The target, thymidylate kinase (dtmk-1) from Caenorhabditis elegans: MATDQKRGLLIVFEGLDRSGKSTQAKRLVESINKKSTESGDASSSPSAVLQAFPDRSSSIGKLIDQYLRKEIDMDEHALHLLFSADRFSKNQMIRDNIAKGIDVICDRYCYSGVAYSLAKGLPEQWVRSSDVGLPKPDAVLFFDVSPEVAAQRGGFGEERLETATIQQKVAAVMPTLRDDAYWKTVNADGDLDSVEKNVFRIYENLDREKPFESLEKI

The starting binder, an antibody Fv: VH: QITLKESGPTLVKPTQTLTLTCTVSGFSLSSYGVHWIRQPPGKALEWLGVIYSGGSTDYNAAFMSRLTITKDNSKNQVVLTMNNMDPVDTATYYCARKGYYGWGSYFDYWGQGTLVTVSS VL: DIQMTQSPSSLSASVGDRVTITCKASQDIWDYVAWYQQKPGKAPKLLIYDASNLETGVPDRFSGSGYGTDFTFTISSLQPEDIATYFCQQYDNYPLTFGQGTKLEIK

Modelled complex:
Amino acid sequence: MATDQKRGLLIVFEGLDRSGKSTQAKRLVESINKKSTESGDASSSPSAVLQAFPDRSSSIGKLIDQYLRKEIDMDEHALHLLFSADRFSKNQMIRDNIAKGIDVICDRYCYSGVAYSLAKGLPEQWVRSSDVGLPKPDAVLFFDVSPEVAAQRGGFGEERLETATIQQKVAAVMPTLRDDAYWKTVNADGDLDSVEKNVFRIYENLDREKPFESLEKI
Amino acid sequence: QITLKESGPTLVKPTQTLTLTCTVSGFSLSSYGVHWIRQPPGKALEWLGVIYSGGSTDYNAAFMSRLTITKDNSKNQVVLTMNNMDPVDTATYYCARKGYYGWGSYFDYWGQGTLVTVSS
Amino acid sequence: DIQMTQSPSSLSASVGDRVTITCKASQDIWDYVAWYQQKPGKAPKLLIYDASNLETGVPDRFSGSGYGTDFTFTISSLQPEDIATYFCQQYDNYPLTFGQGTKLEIK
């Protein structure tokens, strides 16, 4: 590994259900990789990868998926720790991609885990402690959508955490996790194309002159 | 109603330390960073620094050797401390809140400002 | 540091006139420009952010445009209450920097 190689960035997308964040995360990864191809660099590696949390294809994620689909019940503390364990199970993959100069775009991260557990009334100090040691994002793009716009975007109420009551409580908690040193709020009420342009401009303005050693931990 | 208000001395002697307090209302310091900006008489605004909602700071390199920004979230107060004042530091000092949306630090709410005169 | 060069430094116009103020950045700053109005004895008031986005509650006679290094602020039909000094600000990189201002007077 060359000491002059720029590391990749850890970029986290957070927001309520139906904020458009998942669509925007996919679009950002596609745009980064398309731009790499257009520069004539036909590398065998992508320039960016998408990582969703929970990862419903993993062993831990499949158990979380059963809970979300209402197929099993579990203690809320156990659930919180499973979400955290799912994130830690990807810790090395995230670090490896960043070391190779590959951006990692996360669709949800520990901030979702904290917000949902606090909304359920779990103790704050305990809830915040389980993710200590994860890589700290270089940026968190928080997708702020009005409740009216979110409600009109189909598929609502199918899973355990998709009720209006939980979403309202999460909406009240999520701003308390904000640190505007690296959190950027995106107005998600606009059309998908206008939001995409704003997201890409935020991405392009991020500082990329970072050695690997500058990747911090939570 | 969102407000910011600067308070502190209006007259400071050269070499003394200036301490200004920004008291905020209508929003939480745990959710928004606060910036300090000054305006020398008849001159452009100068950005001094910021304390972010998470408590980290950034300073203008021209002032960082003598500038400290701290806060107390429970008191809704942000404090600017500037050492070794000089007559060229005479200015109106503002605190301001970063806008909620977008990338960078534009300021949607400002305090009324306080004129600080530095003279013997 | 990114310098913001604003022109003109002062401007006199009649009610109903179209007014144009420009800012030029010393390097590419994308659209990371805000425009402020400062009335005598008052704090600055945000009018426009991200070069062209009108802040809530600001009359639509105010507008902005530009990308890269050249930015324009326009009042489409000047009103008596628009007497003020107007500033641009860049926020692409620290330190944040401001234009020197344009003092607008009504004839």
């Amino acid at each position: 590994m060359a000491t002059d190689q720029k590391r990749g960035l850890l970029i986290v997308f957070e927001g309520l259900d139906r904020s458009g964040k998942s669509t925007q995360a996919k679009r950002l990864v596609e745009s980064i990789n398309k731009k790499s191809t257009e520069s004539g660099d036909a590398s065998s590696s992508p320039s960016a990868v998408l990582q969703a949390f929970p990862d419903r294809s993993s062993s831990i994620g499949k158990l979380i998926d059963q809970y979300l689909r209402k197929e099993i019940d579990m203690d809320e503390h156990a659930l919180h720790l499973l979400f955290s364990a799912d994130r830690f199970s990807k810790n090395q993959m995230i670090r490896d991609n960043i070391a190779k100069g590959i951006d990692v775009i996360c669709d949800r991260y520990c901030y979702s885990g904290v917000a949902y557990s606090l909304a359920k009334g779990l103790p704050e100090q305990w809830v915040r402690s389980s993710d200590v040691g994860l890589p700290k994002p270089d940026a968190v793009l928080f997708f702020d959508v009005s409740p009216e716009v979110a409600a009109q975007r189909g598929g609502f109420g199918e899973e355990r955490l998709e009720t209006a009551t939980i979403q309202q409580k999460v909406a009240a908690v999520m701003p308390t996790l904000r640190d505007d040193a690296y959190w950027k709020t995106v107005n998600a009420d606009g059309d998908l194309d206008s939001v995409e342009k704003n997201v890409f401009r935020i991405y392009e303005n991020l500082d990329r002159e970072k050695p690997f050693e500058s990747l911090e931990k939570i | 109603q969102i407000t910011l208000k600067e308070s502190g001395p209006t007259l400071v002697k050269p070499t003394q330390t200036l301490t200004l307090t920004c008291t905020v209302s209508g929003f939480s310091l745990s959710s928004y960073g606060v910036h300090w900006i000054r305006q020398p008489p008849g001159k452009a605004l100068e950005w001094l620094g910021v304390i972010y909602s998470g408590g980290s700071t950034d300073y203008n390199a021209a002032f960082m050797s003598r500038l400290t920004i701290t806060k107390d979230n429970s008191k809704n107060q942000v404090v600017l401390t500037m050492n070794n004042m000089d007559p060229v530091d005479t200015a109106t000092y503002y605190c301001a809140r970063k806008g909620y949306y977008g990338w960078g630090s534009y300021f949607d709410y400002w305090g009324q400002g306080t004129l600080v005169t530095v003279s013997s | 540091d990114i310098q913001m060069t604003q022109s003109p430094s002062s401007l006199s116009a009649s009610v109903g006139d179209r007014v144009t103020i420009t800012c030029k950045a010393s390097q590419d700053i994308w659209d990371y420009v805000a425009w402020y109005q400062q009335k005598p004895g008052k704090a600055p008031k945000l009018l426009i952010y991200d070069a062209s986005n009108l802040e809530t509650g600001v009359p639509d006679r105010f507008s902005g445009s530009g990308y890269g290094t050249d930015f324009t602020f326009t009042i489409s039909s000047l009103q008596p209450e628009d007497i003020a000094t107007y500033f641009c600000q860049q926020y692409d990189n620290y330190p944040l920097t401001f234009g020197q201002g344009t003092k607008l007077e009504i004839k």

Binder residues carry the prefix H: or L: for the heavy or light chain, and unprefixed residues belong to the target. Numbering is sequential along each chain. All structures and binding outcomes here were estimated by computation, and none was measured.

The site spanned a loop (Arg178 to Ala181), strands bearing Asp144 and Lys184 to Asn187, and a helix around Arg201 and Asn205. In the starting model, CDR-H1 and CDR-H2 held the loop, mostly through hydrogen bonds involving backbone atoms. CDR-H3 laid aromatic side chains across the strands and onto the helix, which CDR-L1 also touched. Each mutant was built on the best design so far, called the baseline, and compared with it.

The first mutant changed H:Ser53 to Thr and L:Trp30 to Tyr. The serine had hydrogen-bonded to the backbone of Arg178 and Asp180, while the tryptophan rested against Glu204. This binder was predicted to underperform the baseline. No reliable bound arrangement emerged, so the idea that threonine's extra methyl crowded the loop remained a guess.

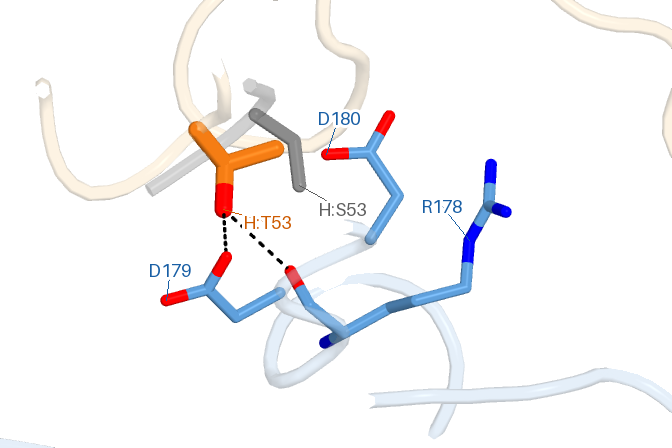
H:Ser53 to Thr beside Arg178, Asp179 and Asp180, with the old side chain gray, the new one orange and target residues blue. In every panel, a dashed line is a polar contact in that particular model; the text goes by what most predictions agree on, which may be fewer bonds.

The second mutant paired L:Trp30 to Tyr, again at the Glu204 contact, with H:Tyr106 to His, at a CDR-H3 position lacking a stable target partner. The computed outcome was no real change in binding, and the baseline stayed. The smaller L:Tyr30 only grazed Arg201 and Glu204, H:His106 found no partner, and H:Trp103 lost its contact with Leu206. The packing on Glu204 therefore looked dispensable.

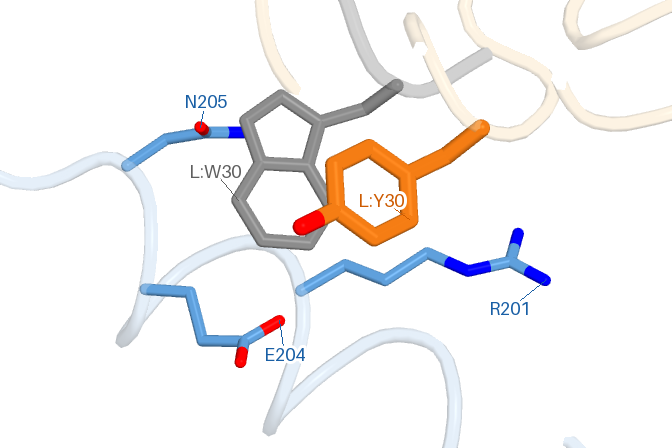
L:Trp30 to Tyr near Arg201, Glu204 and Asn205.

Next, L:Trp30 to Tyr came with L:Leu96 to Phe in CDR-L3. Of the old residues, only the tryptophan had steadily touched the target, at Glu204. Modelling suggested that engagement was enhanced, and this mutant became the baseline. Neither new ring made a lasting target contact, leaving the gain unexplained.

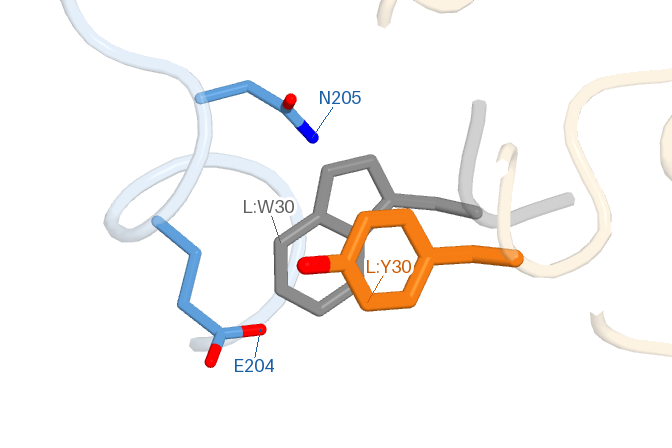
L:Trp30 to Tyr with Glu204 and Asn205.

The fourth mutant changed L:Thr56 to Arg in CDR-L2 and returned L:Phe96 to Leu. Neither old residue had a regular partner on the target. The modelled complex seemed more loosely bound, and the pair was dropped. The replacements also stayed clear, while H:Tyr100 gained hydrogen bonds to Asp144 and Thr185. The contacts thus offered no reason for the loss.

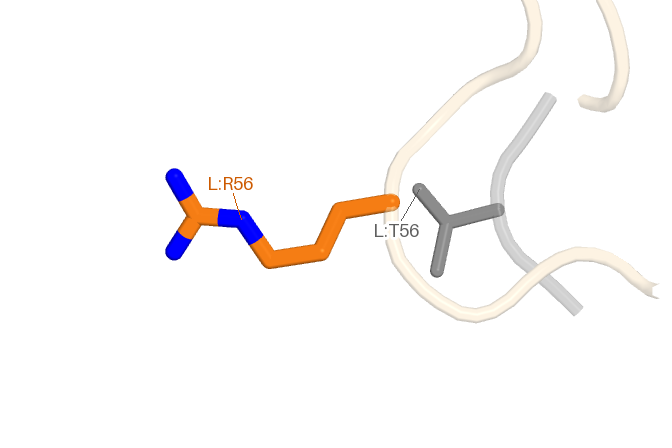
L:Thr56 to Arg, with no target residue close enough to draw.

Another mutant combined H:Asp58 to Glu in CDR-H2 with L:Phe96 to Leu, both at positions without steady target contact. It appeared to match the baseline in predicted binding and was not kept. Neither new residue engaged the target, although H:Ser31 gained a hydrogen bond to the Pro175 backbone and H:Tyr100 one to Asp144. Glutamate preserved the negative charge, which may have made it a mild change.

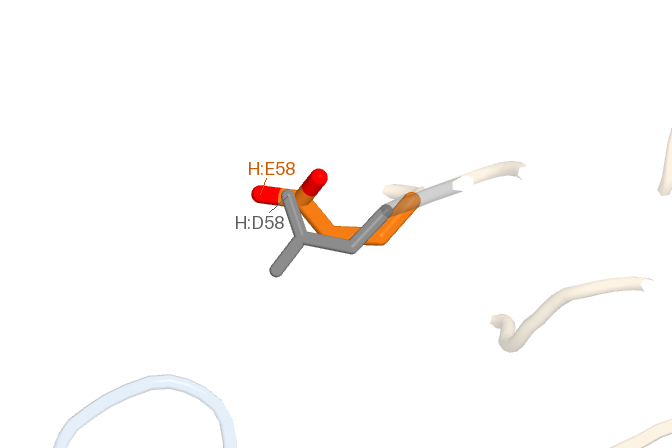
H:Asp58 to Glu, with no target residue in range.

The sixth mutant took H:Ser31 to Thr and L:Phe96 to Leu. The serine's backbone had hydrogen-bonded to Arg178, and the phenylalanine had no stable partner. Relative to the baseline, computed binding was unchanged, so neither substitution was adopted. H:Thr31 kept the bond, plausibly because a backbone interaction can tolerate a different side chain.

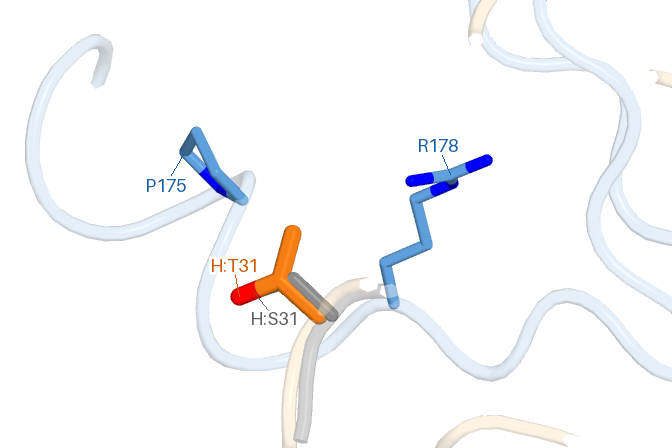
H:Ser31 to Thr beside Pro175 and Arg178.

Then came H:Ser53 to Arg with L:Tyr32 to Lys. Both old side chains had hydrogen-bonded to target backbone, the serine at Arg178 and Asp180 and the tyrosine at Arg201. In the prediction, this binder probably underperformed the baseline, and it was set aside. H:Arg53 lay along Leu177 to Asp179 and bonded to backbone there, but approached the similarly charged Arg128. H:Ser31, H:Gly33 and H:Gly54 lost their backbone bonds to the loop as CDR-H1 formed other contacts, and L:Lys32 merely brushed Arg201. The bulky arginine may have displaced the heavy-chain loops, though losing the tyrosine could also have mattered.

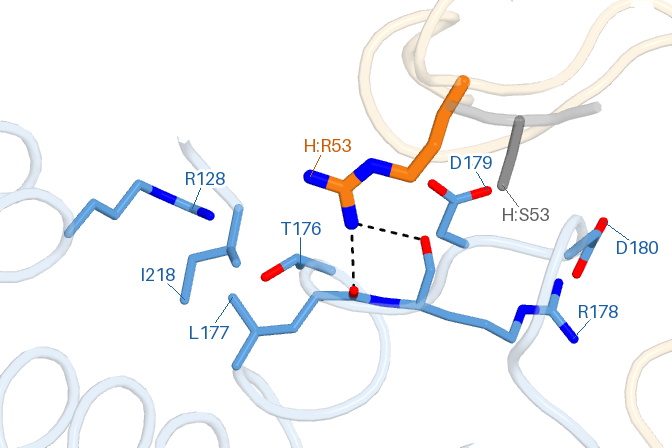
H:Ser53 to Arg among Arg128, Thr176 to Asp180, and Ile218.

The eighth mutant changed H:Ser105 to Asn in CDR-H3 and L:Phe96 to Leu. Neither old residue had consistently touched the target. The predicted outcome was a gain in binding, giving a new baseline that differed from the start by L:Tyr30 and H:Asn105. The replacements made no steady contacts themselves, but H:Lys98 settled against Asp180 and H:Tyr100 bonded to Asp144 and Thr185. Since restoring leucine had accompanied no earlier gain, asparagine was the likelier contributor, perhaps by shaping CDR-H3, but it was not tested alone.

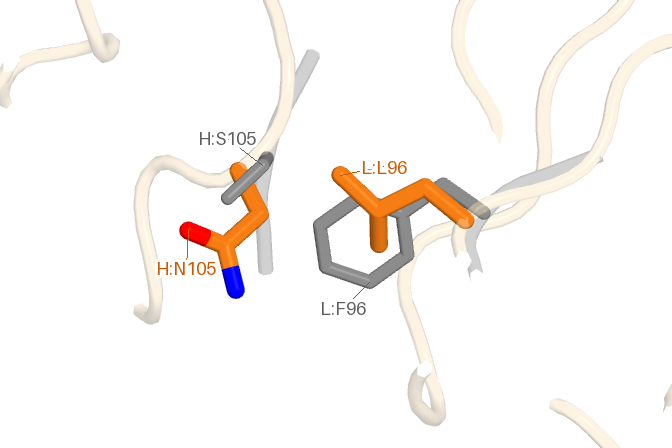
H:Ser105 to Asn and L:Phe96 to Leu, with no target residue near enough to show.

The next mutant changed H:Ser31 to Asn and H:Asn105 to Ser. By now the serine only skimmed Arg178 and Asp180, and the asparagine had no stable partner. Engagement was predicted to be severely impaired, and the baseline stood. H:Asn31 made a backbone bond to Arg178, but H:Lys98 left Asp180 and sat near the positive Arg178, while L:Tyr67 lost its packing on Arg201. Trading an opposite charge for a like one may have contributed.

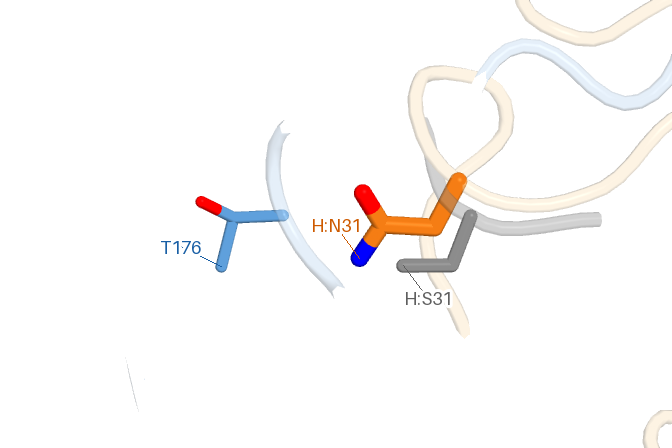
H:Ser31 to Asn near Thr176.

The tenth mutant combined H:Asn105 to Ser with H:Tyr106 to Pro, neighbours without lasting target contacts. The modelled complex seemed far more loosely bound, and the mutant was discarded. It could not be placed dependably on the target. Proline restricts the backbone and lacks an amide hydrogen, so it may have distorted CDR-H3, on top of any cost of losing asparagine.

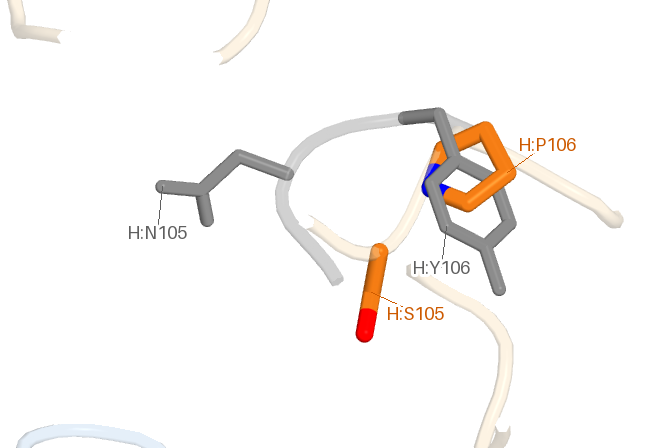
H:Asn105 to Ser and H:Tyr106 to Pro, with the old binder laid onto the new pose and no target residue drawn.

H:Asn105 to Ser was then paired with L:Asp50 to Tyr in CDR-L2, another position with no regular target partner. In the model, this binder appeared to fall far below the baseline, which was retained. Neither replacement engaged the target, yet H:Lys98 lost Asp180, H:Ser53 its bond to Arg178, and H:Tyr100 its backbone bond to Thr185. Every mutant reverting H:Asn105 had now fared much worse, suggesting a supporting role for it, although each carried a second substitution.

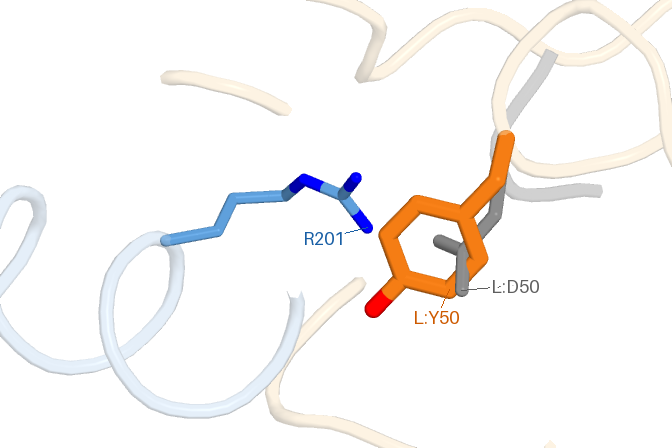
L:Asp50 to Tyr near Arg201.

The twelfth mutant changed H:Asp58 to Arg and, in CDR-L3, L:Tyr94 to Phe. Neither old residue had steadily touched the target. The computed outcome was a large gain in binding, and both entered the baseline. The new contacts arose elsewhere: L:Asp92 formed a salt bridge with Arg208, L:Tyr30 leaned on that same arginine, and H:Tyr101 met Val186. Reversing a charge or removing a hydroxyl might have shifted how the loops sat, but the two effects could not be separated.

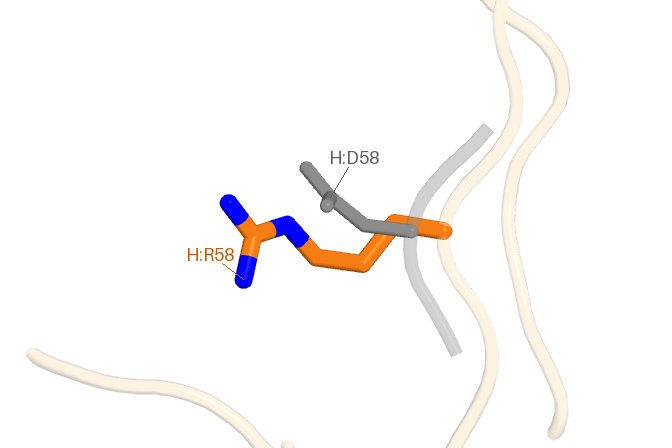
H:Asp58 to Arg, with no target residue within drawing distance.

Next were H:Tyr100 to Gln and L:Tyr32 to Asn. The heavy-chain tyrosine had packed against Asp144, Arg178 and Thr185, bonding to Asp144 through its hydroxyl and to Thr185 through its backbone. The light-chain one had bonded to the Arg201 backbone. Engagement was expected to be greatly impaired, and neither substitution was kept. No trustworthy pose resulted, but the shorter amides plausibly lacked the rings' reach and packing surface.

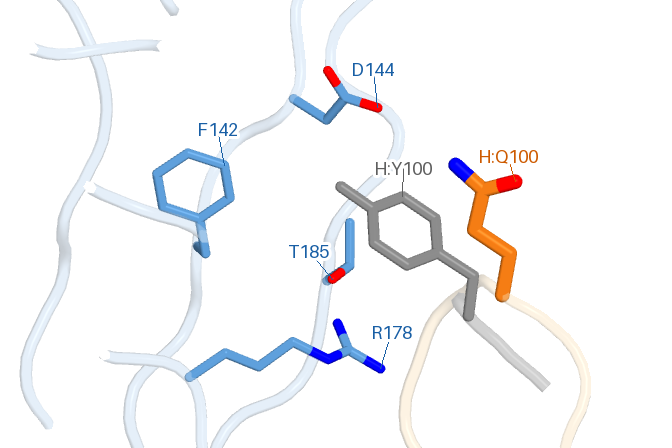
H:Tyr100 to Gln with Phe142, Asp144, Arg178 and Thr185.

The fourteenth mutant changed only L:Leu96 to Trp, where leucine had no stable target contact. The predicted complex seemed more loosely bound, so leucine stayed. The tryptophan scarcely reached Glu209. H:Tyr101 gained a bond to Asp144 and H:Trp103 a contact with Ile202, but H:Lys98 lost its packing on Asp180 and neared the positive Lys184. This position typically lies between the antibody chains, and tryptophan, larger than the tolerated phenylalanine, may have nudged CDR-H3.

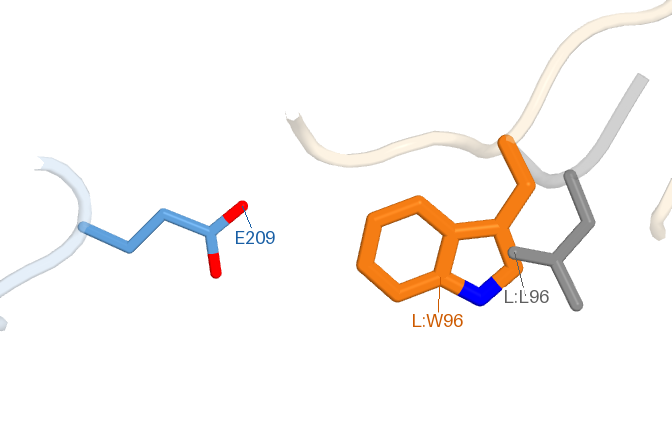
L:Leu96 to Trp near Glu209.

The best design was the twelfth mutant, predicted to bind far better than the start. It carried H:Asp58 to Arg, H:Ser105 to Asn, L:Trp30 to Tyr and L:Tyr94 to Phe.

Its sequence: VH: QITLKESGPTLVKPTQTLTLTCTVSGFSLSSYGVHWIRQPPGKALEWLGVIYSGGSTRYNAAFMSRLTITKDNSKNQVVLTMNNMDPVDTATYYCARKGYYGWGNYFDYWGQGTLVTVSS VL: DIQMTQSPSSLSASVGDRVTITCKASQDIYDYVAWYQQKPGKAPKLLIYDASNLETGVPDRFSGSGYGTDFTFTISSLQPEDIATYFCQQYDNFPLTFGQGTKLEIK

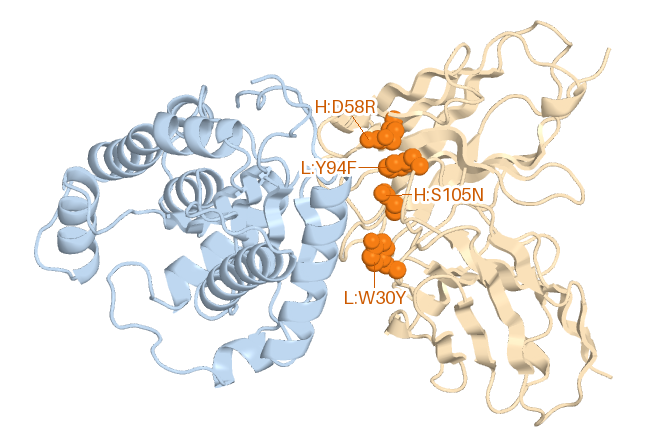
The whole final complex, with the target pale blue, the binder pale orange and side chains that differ from the start as orange spheres.

Against the target's loop, the predictions favored small residues at H:Gly33, H:Ser53 and H:Gly54 for close hydrogen bonding, with the H:Tyr52 ring and the positive H:Lys98 against Asp180. Over the strands, the best model placed aromatic H:Tyr100, H:Tyr101 and H:Trp103 around a backbone pairing between H:Gly102 and Thr185. On the helix, acidic L:Asp31 and L:Asp92 met Arg201 and Arg208, supported by hydrogen bonds from L:Tyr32 and L:Tyr30. Many of these positions were never varied, so their roles rested on modelled contacts alone.

Behind the interface, the predictions favored H:Asn105 and the pair H:Arg58 and L:Phe94. They disfavored tryptophan in place of L:Leu96 and, with the caution owed to paired substitutions, enlarging H:Ser53, replacing H:Tyr100 or L:Tyr32 with nonaromatic residues, and changing H:Tyr106 to Pro.